# Shaping a minibinder against a Knr4/Smi1-like protein

The target, a Knr4/Smi1-like domain-containing protein from Actinomycetes: MLETSLTRRLDEVAPEVDAYRRRWGYGEGSRVTAEQLDQLEARLGLPLPEEYRAFLIRFGTGGFDLLTPERVLHKSQCDYGGWNHVTLPFALADGHGLSCCRDDQLLNGTVVITEGGCAFYTVLAVTSVSAGTVWCNDYAPPGSDDEFCWAPPGLPQSDPVPPLGFLSWIEQILTRRATGRPRLWFLPRWLR

The starting binder, a helical protein of 63 residues: SKREEIKQVSKEFGMTLEELADLYRRAINGDNAAKRKVRQLADEFGLTPSQMLRVLYKLSKQL

The two are predicted to dock like this:
């Protein structure tokens, strides 16, 4: 094969990214260069997952609630407590279950990559065995009104769901029945 | 018509327009149970949180 597996996956999602952007009225967002990501990695103190880098370089930040590199740095270091927790071990390692983490370790080993409003965030785990996986904040788990923990993205399921890599997470957002009516057939344009 | 479209959206979400507007108001005011419901709806229908909040905001303006 003359292409890397990563290059092939990016090519496969490109028309779906374009359709998603048209459907919701997104532009390309900010362009992201390898130099900007190298600078971000230097400021965070560790490398970022290859899939995340490659996606941003190829497509920019338009859609998916994605933050620009400048906003990623700000959210990951400033808004979450003013300490660089990014290089510390991720609190919810795959081999230790998906239980809620302690509040003082919640941000460890995470980089905030999206903001959806109303404090809806998506992070990359960037340390430990979970490095390269995507997590979302889950509000008000049973028995608590005031806490959240990281949970895998997507609908709650009866079976454990393994954490997703970045491109798998993008594909989940893009995934609809490719041969059928889009999941959102009933949603008129004025609501989008 | 817009009224008919709202009825269809309400049917698909399983919530009345009034309930959807209330959900939005509670979520933007920090109600964690409301935020959890917003996330659940977004995930069910393949929306990002920003997309779901935008839809709810626009629906809330119809009251």
């Amino acid at each position: 094969m003359l292409e890397t597996s990563l290059t092939r996956r990016l090519d496969e999602v490109a028309p779906e990214v374009d359709a998603y952007r048209r459907r919701w009225g997104y532009g390309e967002g900010s362009r992201v260069t390898a130099e900007q990501l190298d600078q971000l990695e230097a400021r965070l103190g560790l490398p970022l997952p290859e899939e995340y880098r490659a996606f941003l370089i190829r497509f920019g930040t338009g859609g998916f609630d994605l933050l620009t590199p400048e906003r990623v740095l700000h959210k990951s270091q400033c808004d979450y407590g003013g300490w660089n927790h990014v290089t510390l071990p991720f609190a919810l390692a795959d081999g230790h279950g998906l239980s809620c983490c302690r509040d003082d370790q919640l941000l460890n080993g995470t980089v905030v990559i999206t903001e959806g409003g109303c404090a809806f965030y998506t992070v990359l785990a960037v340390t430990s065995v979970s490095a390269g996986t995507v997590w979302c904040n889950d509000y008000a788990p049973p028995g608590s009104d005031d806490e959240f923990c990281w949970a895998p993205p997507g609908l709650p399921q009866s079976d454990p769901v393994p954490p997703l890599g970045f491109l798998s997470w993008i594909e989940q957002i893009l995934t609809r029945r490719a041969t059928g009516r889009p999941r959102l057939w009933f949603l008129p344009r004025w609501l989008r | 018509s817009k009224r008919e479209e709202i009825k269809q959206v309400s049917k698909e979400f399983g919530m009345t327009l009034e309930e959807l507007a209330d959900l939005y108001r509670r979520a933007i005011n920090g109600d964690n149970a409301a935020k959890r419901k917003v996330r659940q709806l977004a995930d069910e229908f393949g929306l990002t949180p920003s997309q779901m909040l935008r839809v709810l905001y626009k629906l809330s303006k119809q009251l």

The site on the target combines helices, strands and loops. Phe120 and Tyr139 lie on strands, with a loop running on from Ala140. Tyr20, Trp24 and Tyr26 form an aromatic group, and the stretch from Leu184 to Leu191 is largely hydrophobic.

All structures and binding effects here come from prediction, not from laboratory measurement. Each round makes substitutions in the incumbent, the best binder so far, and compares the variant with it.

## 1. What does Arg39Gln + Phe45Trp + Leu53Asn do?

The variant underperforms the starting design by a wide margin in silico, and cannot be placed reliably on the target. In the incumbent, Arg39 lies against the target's Phe120 and Cys136 and hydrogen-bonds to Asn137. Phe45 meets target Leu184 and Phe186, while Leu53 covers Gly117, Cys118 and Phe120. Shorter reach, extra bulk or a polar group in a hydrophobic spot could each be responsible.

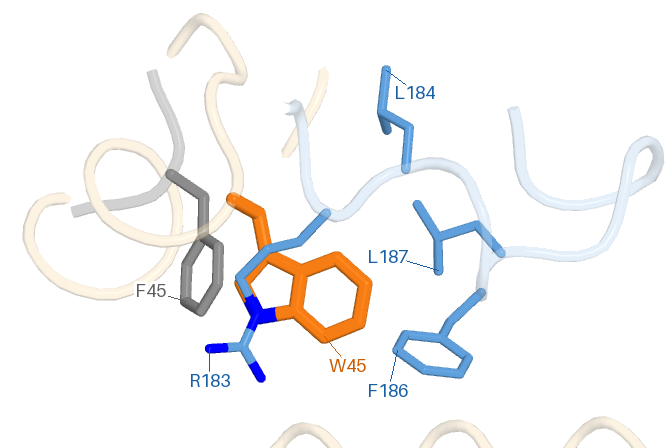
Phe45Trp beside target Arg183, Leu184, Phe186 and Leu187, with the old side chain gray, the new one orange and target residues blue. Here and below, any dashes link polar atoms that lie close in one sampled model; the description keeps to bonds found in a majority of the models.

## 2. How does Lys2Pro + Ala27Thr + Asp43Asn fare?

It scores above the incumbent and replaces it. Ala27 only grazes the target's Cys118, whereas the larger threonine rests on both Cys118 and Phe120. Asn43 keeps the aspartate's contact with target Gly154 but not Leu155, and Pro2 mostly gives up the lysine's contact with Trp190. Fuller packing at position 27 may help, though the credit cannot be divided.

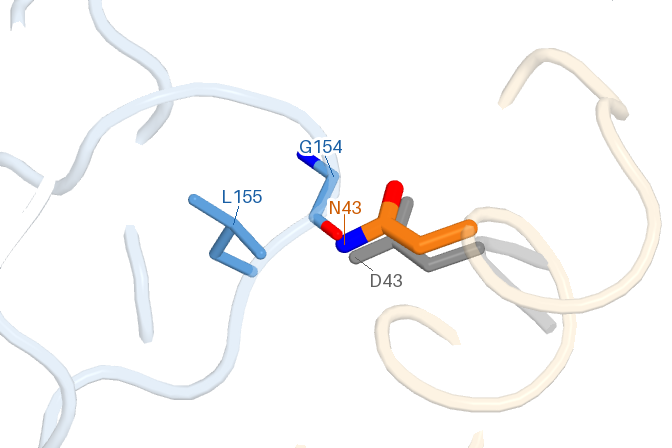
Asp43Asn next to target Gly154 and Leu155.

## 3. What follows from Lys35Asn + Arg39Asn + Ser50Asp?

This is a far poorer predicted binder, with no trustworthy pose. The incumbent's Lys35 and Arg39 lie along the target's Phe120 and reach backbone atoms, at Cys118 for the lysine and at Tyr121 and Asn137 for the arginine. Asparagine is probably too short for either job. Ser50 bonds through its backbone to target Asp65, so an aspartate there could also bring like charges together.

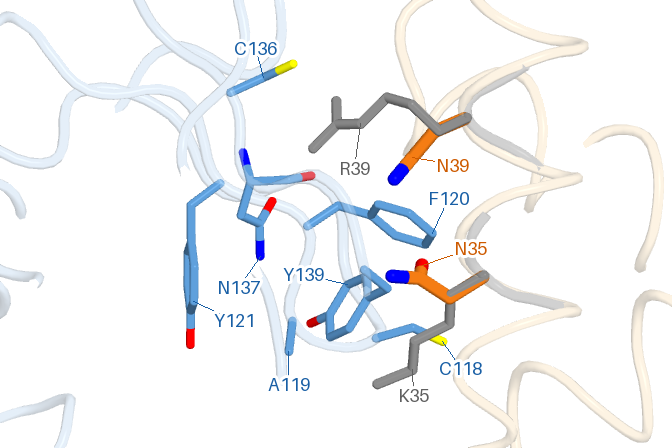
Lys35Asn and Arg39Asn, laid onto the earlier pose, near target Cys118, Phe120, Asn137 and Tyr139.

## 4. Where does Glu5Lys + Glu12Tyr + Arg36Glu lead?

The variant scores far below the incumbent, and its position on the target is uncertain. Arg36 forms a salt bridge with the target's Asp138 and a hydrogen bond to the Tyr139 backbone, so glutamate could turn attraction into repulsion. The other charge reversal removes Glu5, which bonds to target Trp190. Glu12 has no stable partner in this model.

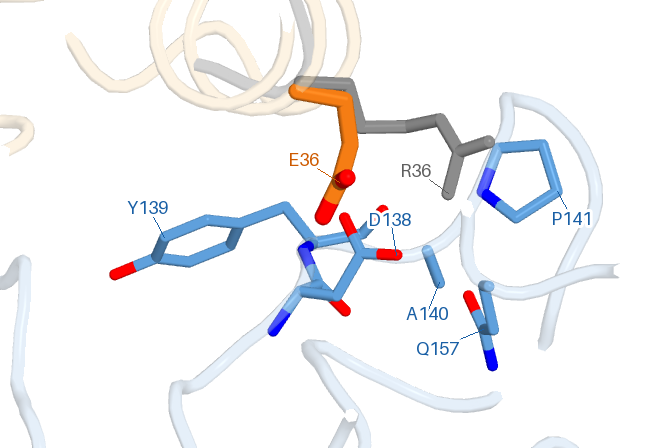
Arg36Glu, superimposed on the earlier pose, near target Asp138, Tyr139, Ala140 and Pro141.

## 5. What comes of Phe13Asn + Phe45Ile + Leu47Glu?

It underperforms heavily in silico. Leu47 sits against the target's Trp24 and Leu184; glutamate touches and hydrogen-bonds to Trp24 but loses Leu184. Ile45 contacts target Trp185 where Phe45 touches Arg183, and Asn13 also meets Trp185 where Phe13 has no consistent contact. Binder Thr48, Ser50 and Leu53 lose contacts too, suggesting that a charge in this hydrophobic area may unsettle its neighbours.

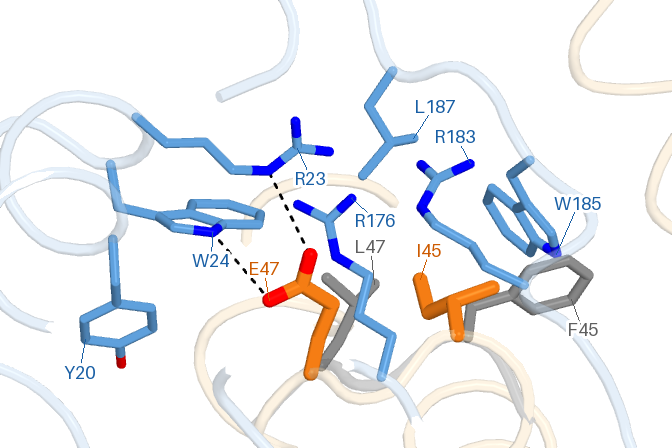
Leu47Glu and Phe45Ile among target residues including Trp24, Arg183, Trp185 and Leu187.

## 6. What is the effect of Leu47Ala?

The variant is a poorer predicted binder. Alanine still touches the target's Leu184 but no longer reaches Trp24, and a new contact between binder Val9 and target Leu187 does not make up the difference. With only one substitution, the loss belongs to position 47, where leucine's bulk appears useful for spanning two hydrophobic side chains.

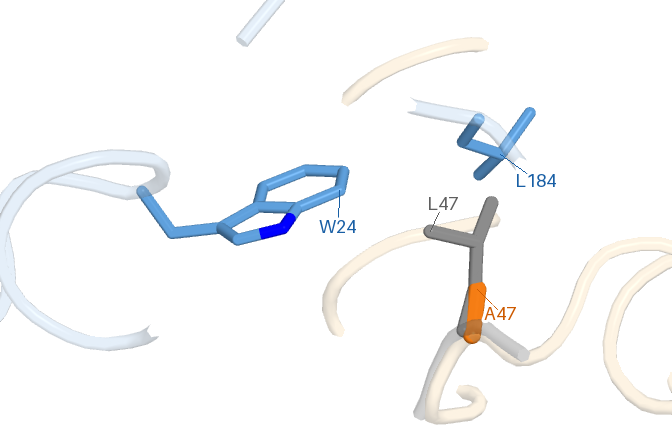
Leu47Ala with target Trp24 and Leu184.

## 7. What happens with Asn32Lys?

It outperforms the incumbent in silico and is carried forward. Asparagine touches only the target's Tyr139. Lysine keeps that contact, extends along Ala140 and Glu147, and hydrogen-bonds to the backbone of Ser144 and Asp146. A long chain with a positive tip seems well suited to this acidic loop and its carbonyl oxygens.

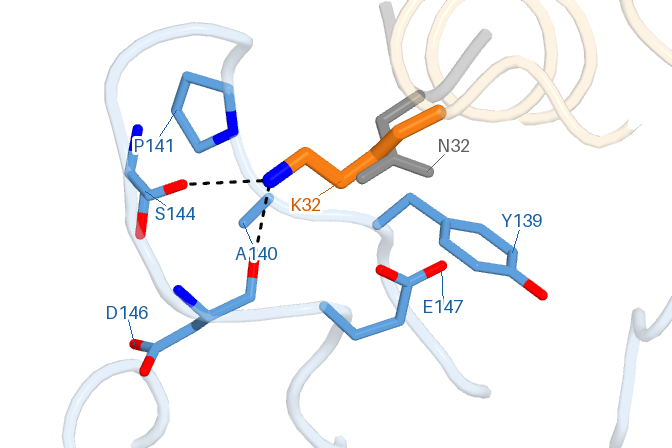
Asn32Lys beside target Tyr139, Ala140, Ser144, Asp146 and Glu147.

## 8. How does Val9Ile + Gln40Ile + Leu47Val compare?

It scores well below the incumbent, a large drop. Ile9 meets the target's Leu187 and Leu191 in place of valine's partner, Phe186. Binder Phe13 moves from Phe186 to Leu184, and Gln8 and Glu12 leave target Trp185. Val47 retains leucine's partners, and position 40 makes no lasting contact either way. The rearranged first helix is a possible cause, although the contacts do not settle it.

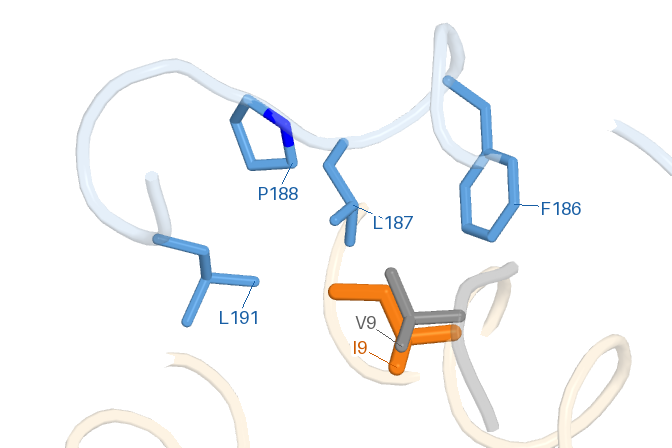
Val9Ile near target Phe186, Leu187, Pro188 and Leu191.

## 9. What does Lys32Glu + Phe45Trp + Val55Gln bring?

The result is a much poorer predicted binder, without a dependable pose. Glutamate cannot donate Lys32's hydrogen bonds, and would put negative charge near the target's Asp146 and Glu147. Tryptophan may crowd the spot where Phe45 meets target Phe186, and glutamine makes Val55's contact with Leu187 polar. Any of these could contribute.

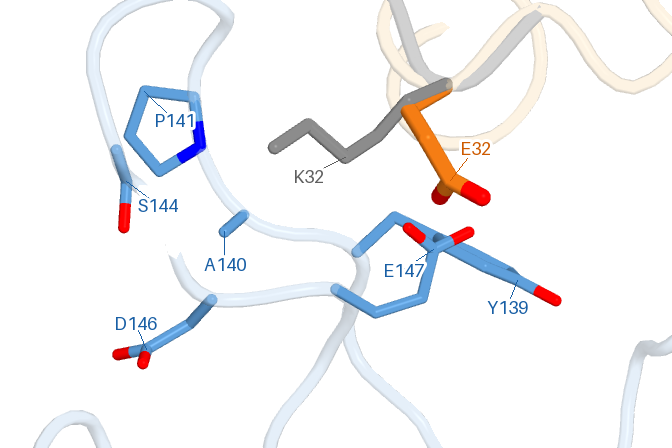
Lys32Glu, laid onto the earlier pose, by target Tyr139, Ser144, Asp146 and Glu147.

## 10. How does Lys35Leu + Arg39Thr + Phe45Glu turn out?

It underperforms greatly in silico, and the binder shifts on the target. Leu35 still lies against target Phe120 and Tyr139 but lacks lysine's bond to Cys118. Thr39 merely brushes Phe120, losing arginine's bonds to Asn137. Glu45 trades packing on target Phe186 for a salt bridge with Arg183, and binder Glu5 gains another with Arg189. These new charge pairs apparently do not compensate for what is lost.

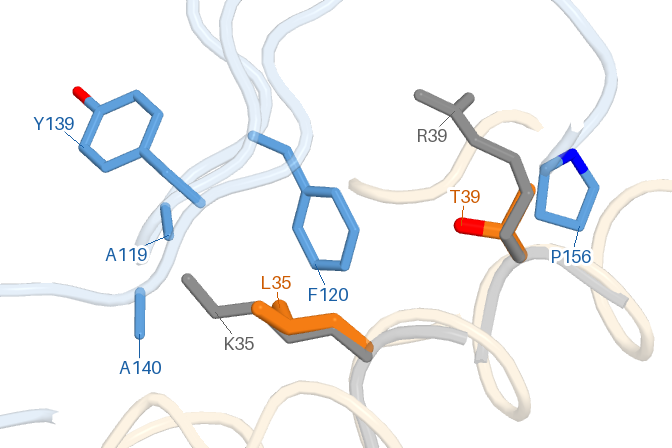
Lys35Leu and Arg39Thr near target Ala119, Phe120 and Tyr139, with the old binder laid onto the new pose.

## 11. What results from Glu12Phe + Ala33Thr + Lys35Leu?

The variant scores far below the incumbent and finds no convincing placement. Leucine again removes the amine that bonds Lys35 to the target's Cys118 backbone. However, Glu12 now rests on target Trp185 and Phe186, and Ala33 skims Pro142, so larger side chains at these positions may also interfere.

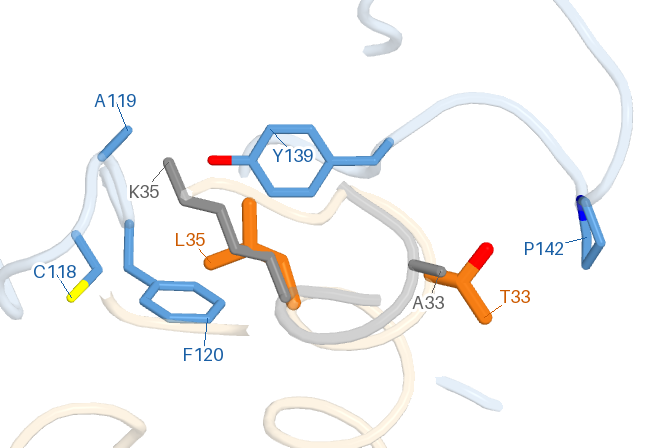
Lys35Leu and Ala33Thr near target Cys118, Phe120, Tyr139 and Pro142.

## 12. What difference does Ile28Val + Asp31Ser + Gln51Ile make?

It is a better predicted binder and becomes the incumbent. Gln51 touches the target's Trp24 and hydrogen-bonds to Tyr20 and Tyr26; isoleucine gives up those bonds and nestles against all three rings. Val28 loosens the old contact with target Cys118, and position 31 has no regular partner before or after. Hydrophobic packing in the aromatic group is a plausible explanation, but Gln51Ile is not tested alone.

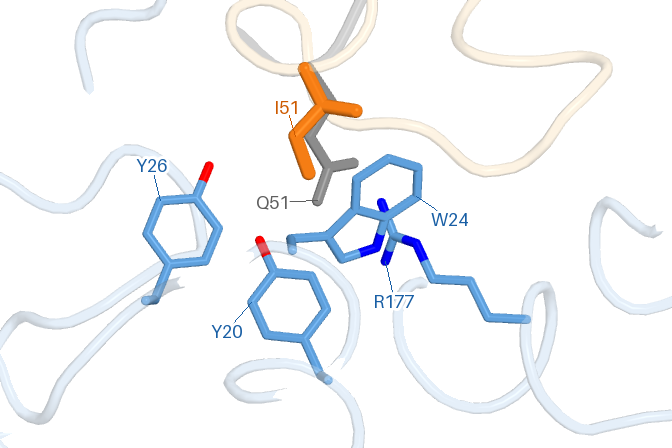
Gln51Ile against target Tyr20, Trp24 and Tyr26.

## 13. What does Glu44Leu change?

It scores about level with the incumbent, which stays. Glutamate only just reaches the target's Arg181, and leucine finds no consistent partner. This position seems to contribute little to the interface.

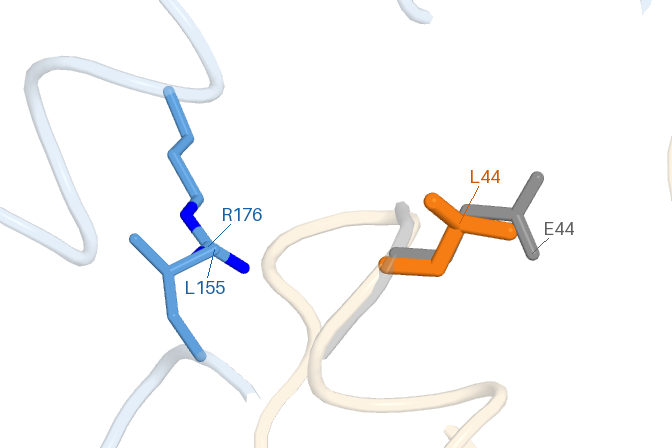
Glu44Leu with target Leu155 and Arg176.

## 14. How does Glu5Lys + Arg39Lys + Leu53Phe perform?

It underperforms severely in silico, with no reliable pose. Lysine preserves Arg39's charge but lacks the branched tip that can bond to both backbone and side chain of the target's Asn137. Phenylalanine may be too large for Leu53's place against target Gly117, Cys118 and Phe120. Glu5's bond to target Trp190 is also at stake, so the cause remains open.

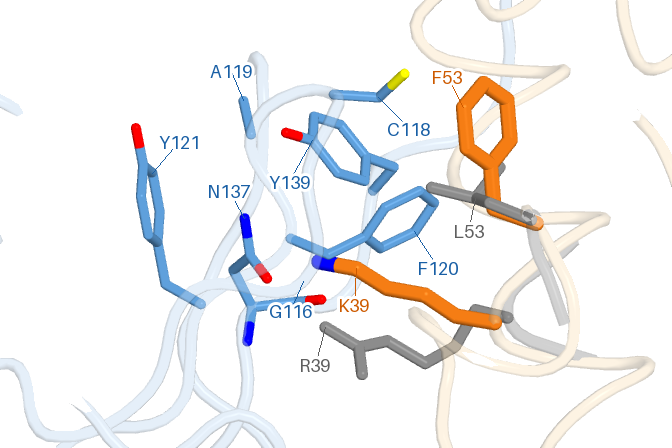
Arg39Lys and Leu53Phe, superimposed on the earlier pose, near target Cys118, Phe120 and Asn137.

## 15. What is the outcome of Glu5Asp?

The variant roughly ties with the incumbent in silico and is not kept. Like glutamate, aspartate touches the target's Pro188 and hydrogen-bonds to Trp190. Both Asp5 and binder Pro2 now also lean on Trp190, with no clear benefit. Either acid appears to serve.

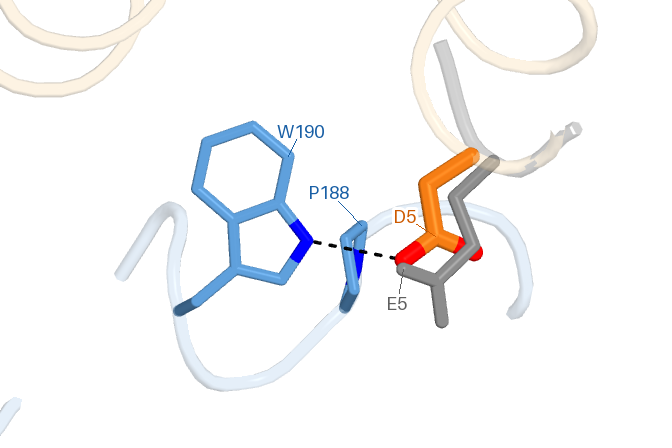
Glu5Asp beside target Pro188 and Trp190.

## The final design

The best design comes from round 12 and carries Lys2Pro + Ala27Thr + Ile28Val + Asp31Ser + Asn32Lys + Asp43Asn + Gln51Ile. It is a far better predicted binder than the start, with a confidently modelled interface.

Its sequence: SPREEIKQVSKEFGMTLEELADLYRRTVNGSKAAKRKVRQLANEFGLTPSIMLRVLYKLSKQL

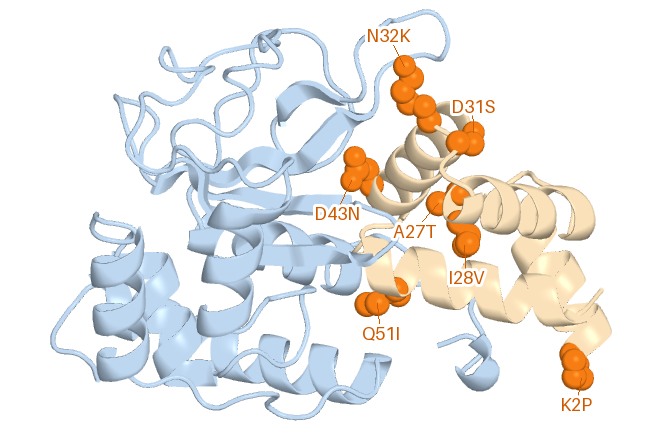
The final complex, with the target pale blue, the binder pale orange and side chains that differ from the start as orange spheres.

## What this target wants

The predictions favor long, positive side chains on the binder's third helix. Lys32 reaches the target's acidic loop, Lys35 the Cys118 backbone, Arg36 Asp138, and Arg39 Asn137. Only Lys32's benefit is isolated, but every variant altering one of the other three scores far lower.

They also favor well-fitted hydrophobic side chains: binder Leu47 and Ile51 at the target's Trp24 region, Leu53 against Phe120, and Val9, Phe45 and Val55 along Leu184 to Leu187. Of these, only Leu47 has support from a single substitution. Binder position 5 accepts either acid beside target Trp190, and position 44 tolerates leucine.

The predictions argue against shrinking Leu47 and, with the caution due to combined substitutions, against shortening or reversing the positive residues, making the hydrophobic positions polar, or enlarging Phe45 and Leu53.